# Editing a nanobody against acylphosphatase

A tryptophan sits on a helix of acylphosphatase from an Elusimicrobiota bacterium, its broad ring flanked by charged and aromatic neighbors. This is the site our 121-residue nanobody is modelled against. All structures and binding effects here are computational predictions, not experimental findings.

Target sequence, possibly one domain of the protein: MGETLICVRIIVKGRVQGIGYRWFVQEIAQQENICGYVKNNIDGSVEIVAESYQKTNIDRFIQRIKTEHDYAIIKDIEVQPLPPKNYKNFKILF

Starting nanobody: QVQLVESGGRLVQTGGSLRLSCAASGDTSSIKAMGWFRQAPGKEREFVAAIRWSSGSPYYADSVAGRFTISRDNAKNTVALQMNSLKPEDTAIYYCAASLRGYLSGRSDYWGQGTQVTVSS

In silico complex, binder last:
């Protein structure tokens, strides 16, 4: 049975910076076995790249980052496919 | 079930240093992370620093990185925040938080009552 690596870019818009959101996202990624990164964009959004062999892990990751941070006010989430890059961990980028 | 007590807040001059401490008591065996938020008058509460038990690695807000150091006291459920090179914009009530889930997100976390830090110009 072959494995297909799935990679997406996720842009989270709203009140999502300055509240520990990147650190929270990293923990959820570790719990859902997601590799990639999270960073703050200069426009106030948070950019996430999430990579996994299991689409269901990516779907759970997205749902959890939408709902499990009480201080985040999320107005929009955009998800776009990306070519896989074979990330080995999940890092916070500055 | 978990109680947090902050200590160490006081008035200091710009450029000075201050050490805050937070001690957890009660049902502390399930704590997976502790950290600090702050709130200045008229502003929303903002993240300062945290440490996760599983990794032991500290994480800092951009505004304090390089100036503040969070540390976990060995074998205890206590964290300290060493604050160096203090600026007037660091003036705030500093709140300790503890998490049973490994991240600090508000609703399910435990919070102290806060300790006032004032940095004079």

Numbering is sequential along each chain, without an antibody scheme. The target's tryptophan is W23, on a helix with R22, F24 and E27, and a nearby target loop carries H69, D70 and Y71. The nanobody meets this surface with CDR2, CDR3 and framework residues.

Each round edits the baseline, the best design so far, and edits carry forward only if the variant ranks higher. Edited residues always belong to the nanobody, and the partners they touch belong to the target.

## Round 1: R52L + S105W

R52 in CDR2 lies against W23, hydrogen-bonds to its backbone and forms a salt bridge with E27. S105 in CDR3 touches H69 and bonds to the backbones of E68 and D70. Can hydrophobic side chains take their places?

The variant ranks far lower, with no reliable binding pose. Lost charge pairing or a crowded tryptophan could each be responsible.

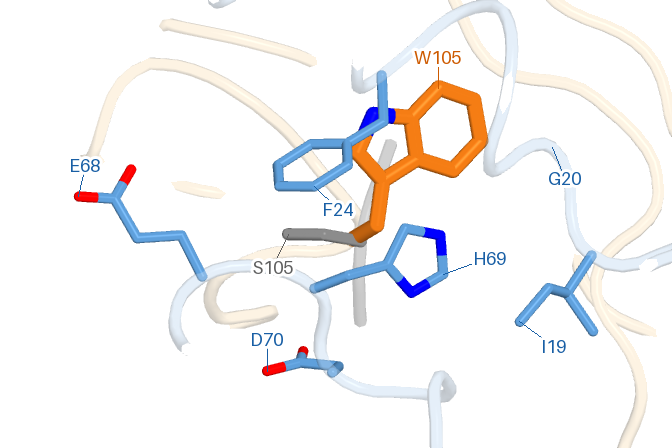
S105W near target E68, H69 and D70, with the old side chain gray, the new one orange and target residues blue. Only one of the repeated predictions is pictured each time, with dashes for its possible hydrogen bonds; the text counts only contacts that most of the models share.

## Round 2: R101H + Y103F

In CDR3, the backbone of R101 bonds to Q31, while Y103 rests on F24, E27 and I28 and hydrogen-bonds to E68. What follows from a histidine and one less hydroxyl?

The modelled interface deteriorates. F103 keeps the ring contacts and adds W23 but cannot bond to E68, and H101 has no lasting partner. Either lost bond may contribute.

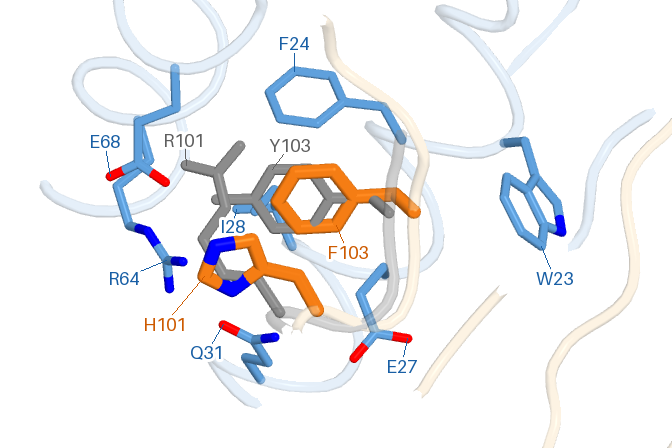
Y103F and R101H with target F24, E27, Q31 and E68.

## Round 3: A50S + G106Y

A50 in CDR2 sits against W23, and G106 in CDR3 grazes D70 and Y71. How do these small positions take a hydroxyl and a ring?

The pair is predicted to be severely damaging, and no dependable pose emerges. Serine may suit the tryptophan poorly, or tyrosine may not fit the loop.

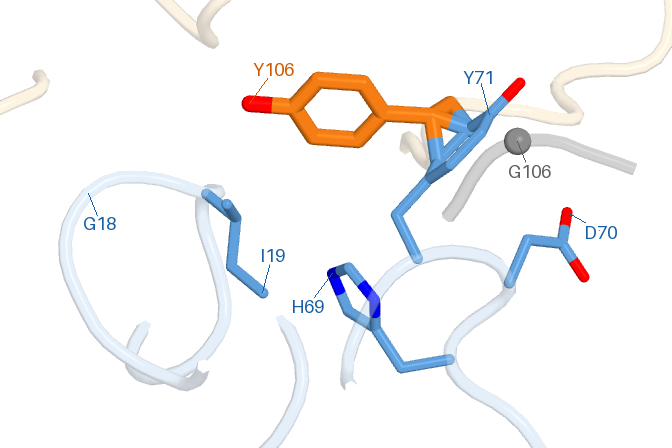
G106Y beside target H69, D70 and Y71.

## Round 4: R52N + G106D

R52 links W23 and E27, while G106 lies at the edge of D70 and Y71. Would asparagine and aspartate serve here?

The calculation strongly disfavors them and cannot place the nanobody with confidence. Asparagine lacks arginine's reach and charge, and the new aspartate might repel target D70.

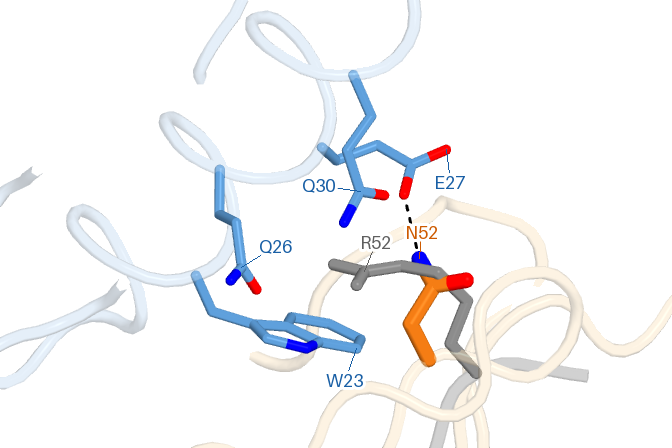
R52N with target W23, Q26, E27 and Q30.

## Round 5: R52E + Y59V + G102S + S108D

R52 pairs with E27. Y59 in CDR2 bonds to R22 and covers W23, I92 and F94. In CDR3, G102 brushes W23 and E27, and S108 brushes D70. What does this more acidic combination do?

It ranks far lower, leaving the pose uncertain. Acids facing target E27 and D70 are plausible causes, though the four edits cannot be separated.

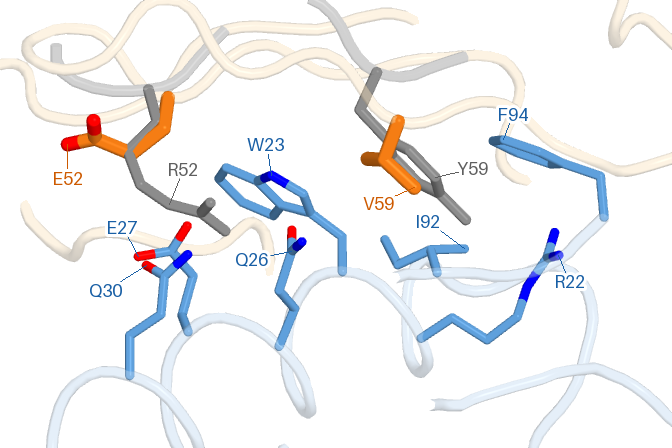
Y59V and R52E with target R22, W23, E27, I92 and F94.

## Round 6: R52F

R52 both lies against W23 and neutralizes E27. Can an aromatic ring stand in for it?

This single edit is predicted to be highly damaging, and no trustworthy pose remains. Phenylalanine offers a flat surface but neither charge nor a side-chain hydrogen bond, which suggests that arginine's polar end matters.

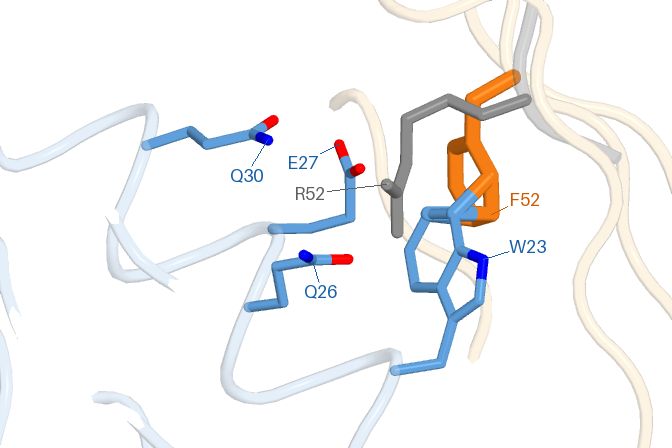
R52F beside target W23 and E27.

## Round 7: Y59F

Y59 touches W23, I92 and F94, with a hydrogen bond to R22. What happens without its hydroxyl?

The modelled interface improves, and Y59F enters the baseline. F59 keeps the hydrophobic contacts and now rests against R22. This largely nonpolar patch may suit a plain ring better than a hydroxyl that must shed water.

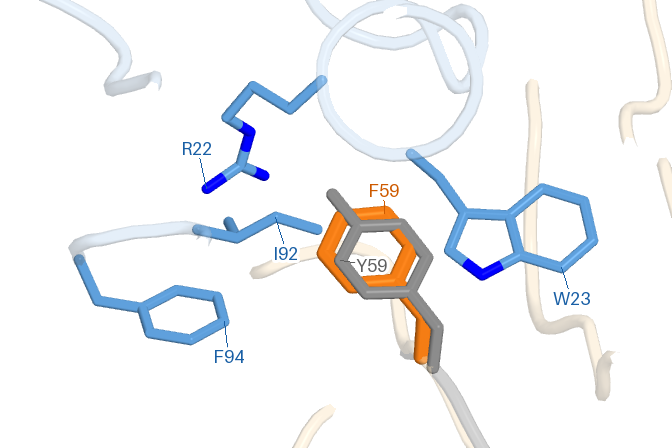
Y59F among target R22, W23, I92 and F94.

## Round 8: R52N + S57F + F59Y + Y103F

R52 now bonds to Q26 as well as W23 and E27. S57 in CDR2 has no regular partner, F59 covers the I92 and F94 patch, and Y103 bonds to E68. Can rearranged aromatics accompany an asparagine at 52?

The variant ranks far lower and has no convincing pose. Losing R52 may be enough to explain this, so we learn little about the other edits.

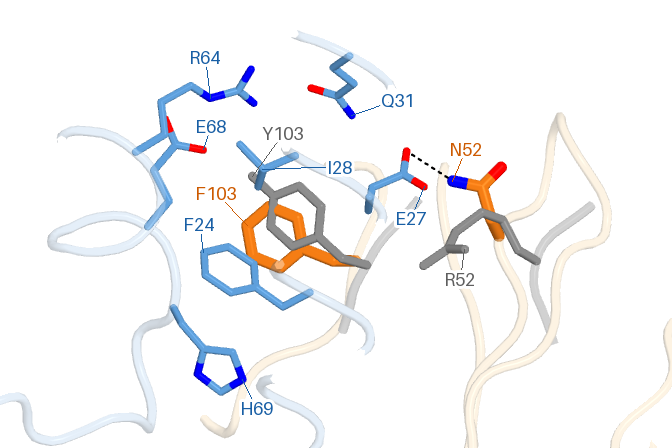
Y103F and R52N, with target F24, E27, I28 and E68.

## Round 9: R101K + G102R + G106P + D109A

R101 makes a backbone bond to Q31, G102 skims W23 and E27, G106 skims D70 and Y71, and D109 has no steady contact. How does this reworked CDR3 fare?

It is predicted to be advantageous, and all four edits join the baseline. R102 forms a salt bridge with E27 and P106 leans on Y71, while K101 and A109 have no stable partners. Nanobody Y103 gains W23 and S105 gains bonds to D70, although Y103 leaves I28 and framework F37 leaves Y71. Added charge pairing and a stiffer loop may help, but no edit is isolated.

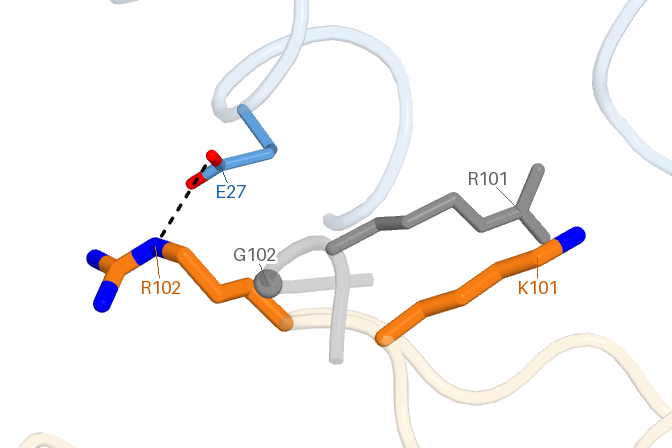
G102R and R101K with target E27.

## Round 10: R52W + S57I + R102Y + S108Y

R52 and R102 both pair with E27, S57 grazes W23, and S108 hydrogen-bonds to D70. Could larger nonpolar surfaces replace these contacts?

The calculation disfavors this heavily and finds no secure pose. Target E27 loses both positive partners, a likely cost, and the added bulk may also interfere.

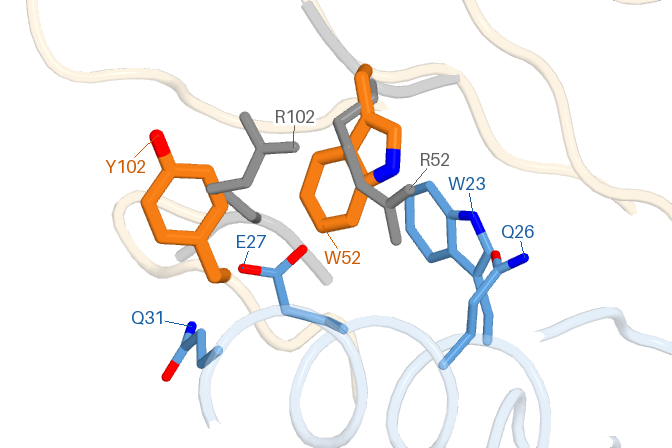
R102Y and R52W near target W23 and E27, with the variant laid onto the earlier design's pose.

## Round 11: W53L + L104I

W53 in CDR2 has no persistent contact, and L104 in CDR3 only brushes W23 and H69. Do such peripheral positions matter?

The variant ranks higher and becomes the baseline. The edited residues touch no more than before, but nanobody P106 gains H69. A subtle change in loop shape is possible, though the contacts leave the gain largely unexplained.

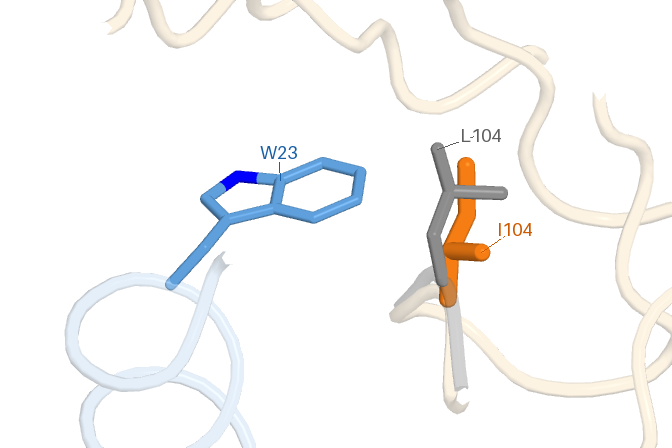
L104I beside target W23.

## Round 12: I51V + S57A + Y103F + R107Y

I51 and S57 in CDR2 graze W23, and Y103 covers W23, F24 and E27. R107 in CDR3 touches Y71 and bonds to D70, but lies near the like-charged R15. What comes of three trims and a tyrosine?

The modelled interface deteriorates. V51 and F103 keep their contacts, while A57 drifts from W23. Y107 avoids the repulsion but loses a bond to the D70 backbone, which may be part of the cost.

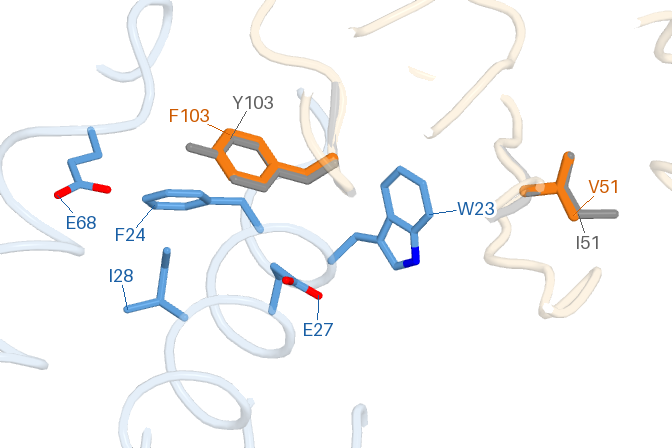
Y103F and I51V with target W23, F24 and E27.

## Round 13: R52N + F59Y + R102G + P106D

R52 and R102 hold E27, F59 covers the hydrophobic patch, and P106 rests on H69 and Y71. How do two reversions combine with asparagine and aspartate?

They are predicted to be very damaging, with no credible pose. Stripping both arginines from E27 is a likely reason, and aspartate near target D70 could add to it.

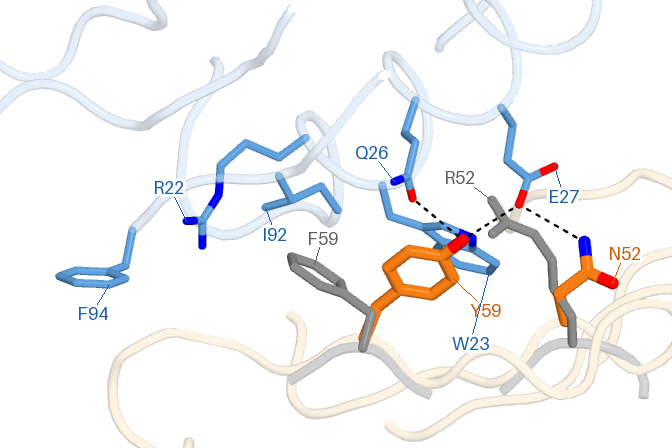
F59Y and R52N with target R22, W23, E27 and F94.

## Round 14: I104L + S108E

I104 lightly touches W23 and H69, while S108 bonds to D70 through backbone and side chain. What do leucine and glutamate bring?

This pair ranks lower. E108 keeps only the backbone bond and sets a negative charge near D70. Nanobody P106 also loses H69, and R107 loses Y71. Repulsion probably contributes, but so may the reversion at 104.

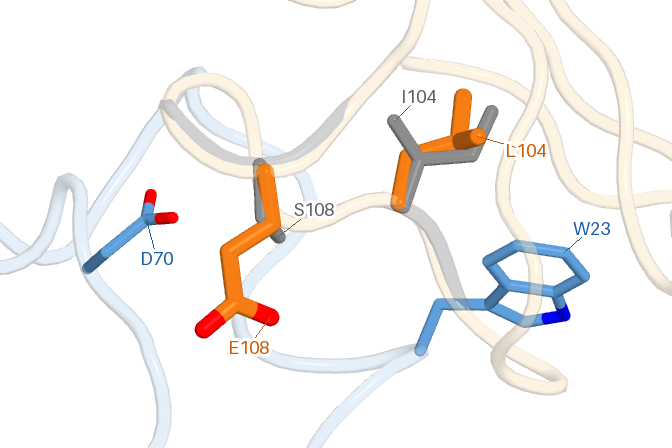
S108E and I104L with target W23 and D70.

## Round 15: R102V

R102 lies along E27 and forms a salt bridge with it. Is nonpolar contact enough?

The modelled interface deteriorates sharply. V102 still touches E27, but the bridge is gone, as is the bond from nanobody R52 to the W23 backbone. Earlier baselines managed with glycine, so valine's branching may matter alongside the lost charge.

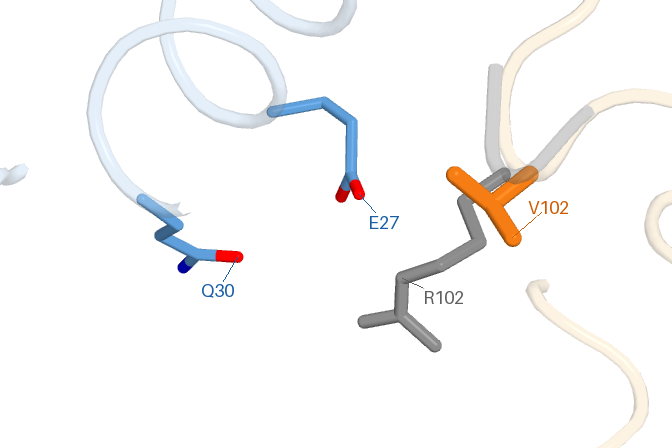
R102V near target E27 and Q30.

## Round 16: F59G + S105K

F59 contacts R22, W23, I92 and F94, and S105 hydrogen-bonds to D70. What if the ring goes and a lysine arrives?

The pair is predicted to be tolerated, ranking about level, so the baseline stays. G59 only grazes W23, K105 lies against D70, and framework A65 gains target F94. These shifts might compensate for the ring, but neither edit is shown to be harmless alone.

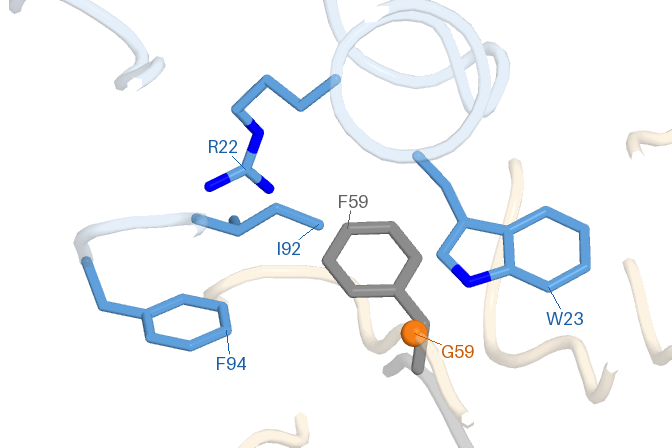
F59G with target R22, W23, I92 and F94.

## Round 17: A50I + F59D + Y103I + I104S

A50, F59 and Y103 all touch W23, with I104 at its margin. Can the tryptophan's surroundings be rebuilt this way?

The variant is strongly disfavored by the calculation, and its pose is unresolved. Crowding at 50, a charge on the nonpolar patch and the lost ring at 103 are all possible causes.

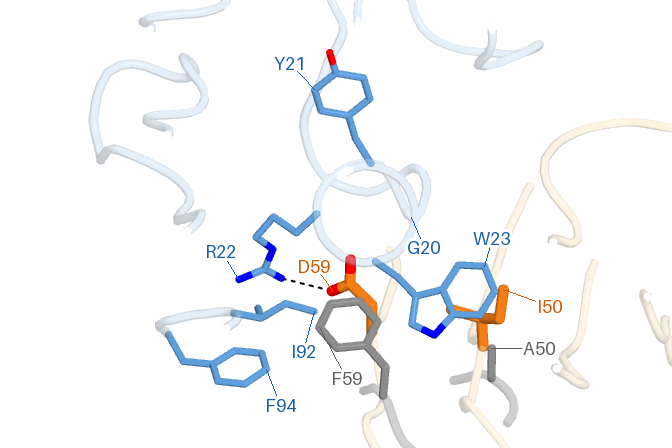
F59D and A50I with target R22, W23, I92 and F94.

## Round 18: F59I

F59 spans R22, W23, I92 and F94. Will another hydrophobic side chain do?

Isoleucine ranks far lower. It keeps W23 and I92 but misses R22 and F94, while nanobody R52 loses its bond to the W23 backbone and P106 loses H69. Since glycine was tolerated alongside S105K, an awkward branched shape may explain more than lost area does.

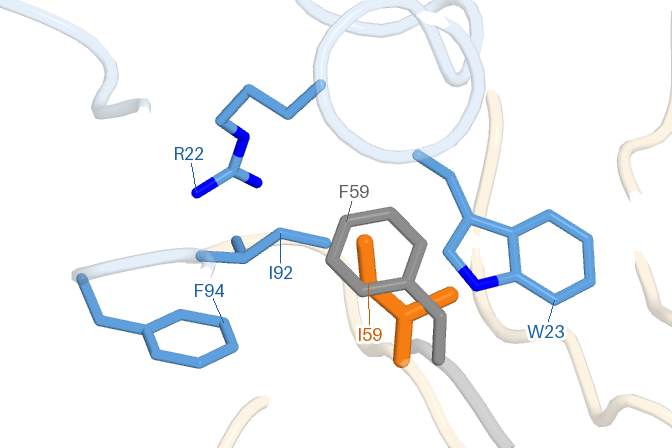
F59I among target R22, W23, I92 and F94.

## What this target wants

The best design comes from round 11 and carries W53L + Y59F + R101K + G102R + L104I + G106P + D109A. It ranks far above the start, with a confidently predicted interface.

Final nanobody: QVQLVESGGRLVQTGGSLRLSCAASGDTSSIKAMGWFRQAPGKEREFVAAIRLSSGSPFYADSVAGRFTISRDNAKNTVALQMNSLKPEDTAIYYCAASLKRYISPRSAYWGQGTQVTVSS

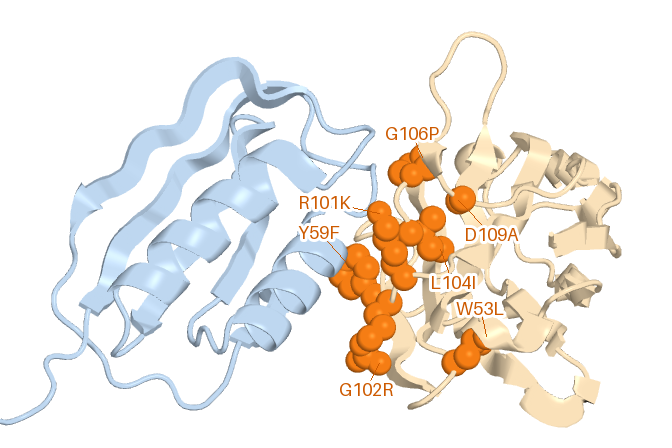
The final complex, with the target pale blue, the nanobody pale orange and side chains that differ from the start as orange spheres.

The predictions favor surrounding target W23 with small alanines at nanobody positions 33 and 50, rings at 59 and 103, and R52. At 59, phenylalanine is preferred over tyrosine and strongly over isoleucine. Target E27 is best served by arginines at 52 and 102, each supported by a single-edit comparison.

Along the target's H69–Y71 loop, the favored design uses P106 for nonpolar contact and S105, R107 and S108 for hydrogen bonds to D70. The framework contributes too, though it was never edited: nanobody E44 pairs with target R15, D62 pairs with R22, and F47 lies along G18 to G20.

The predictions argue against replacing R52 and against the branched residues I59 and V102. Less certainly, because these edits came in combinations, they also discourage acids facing target E27 or D70 and replacing nanobody Y103.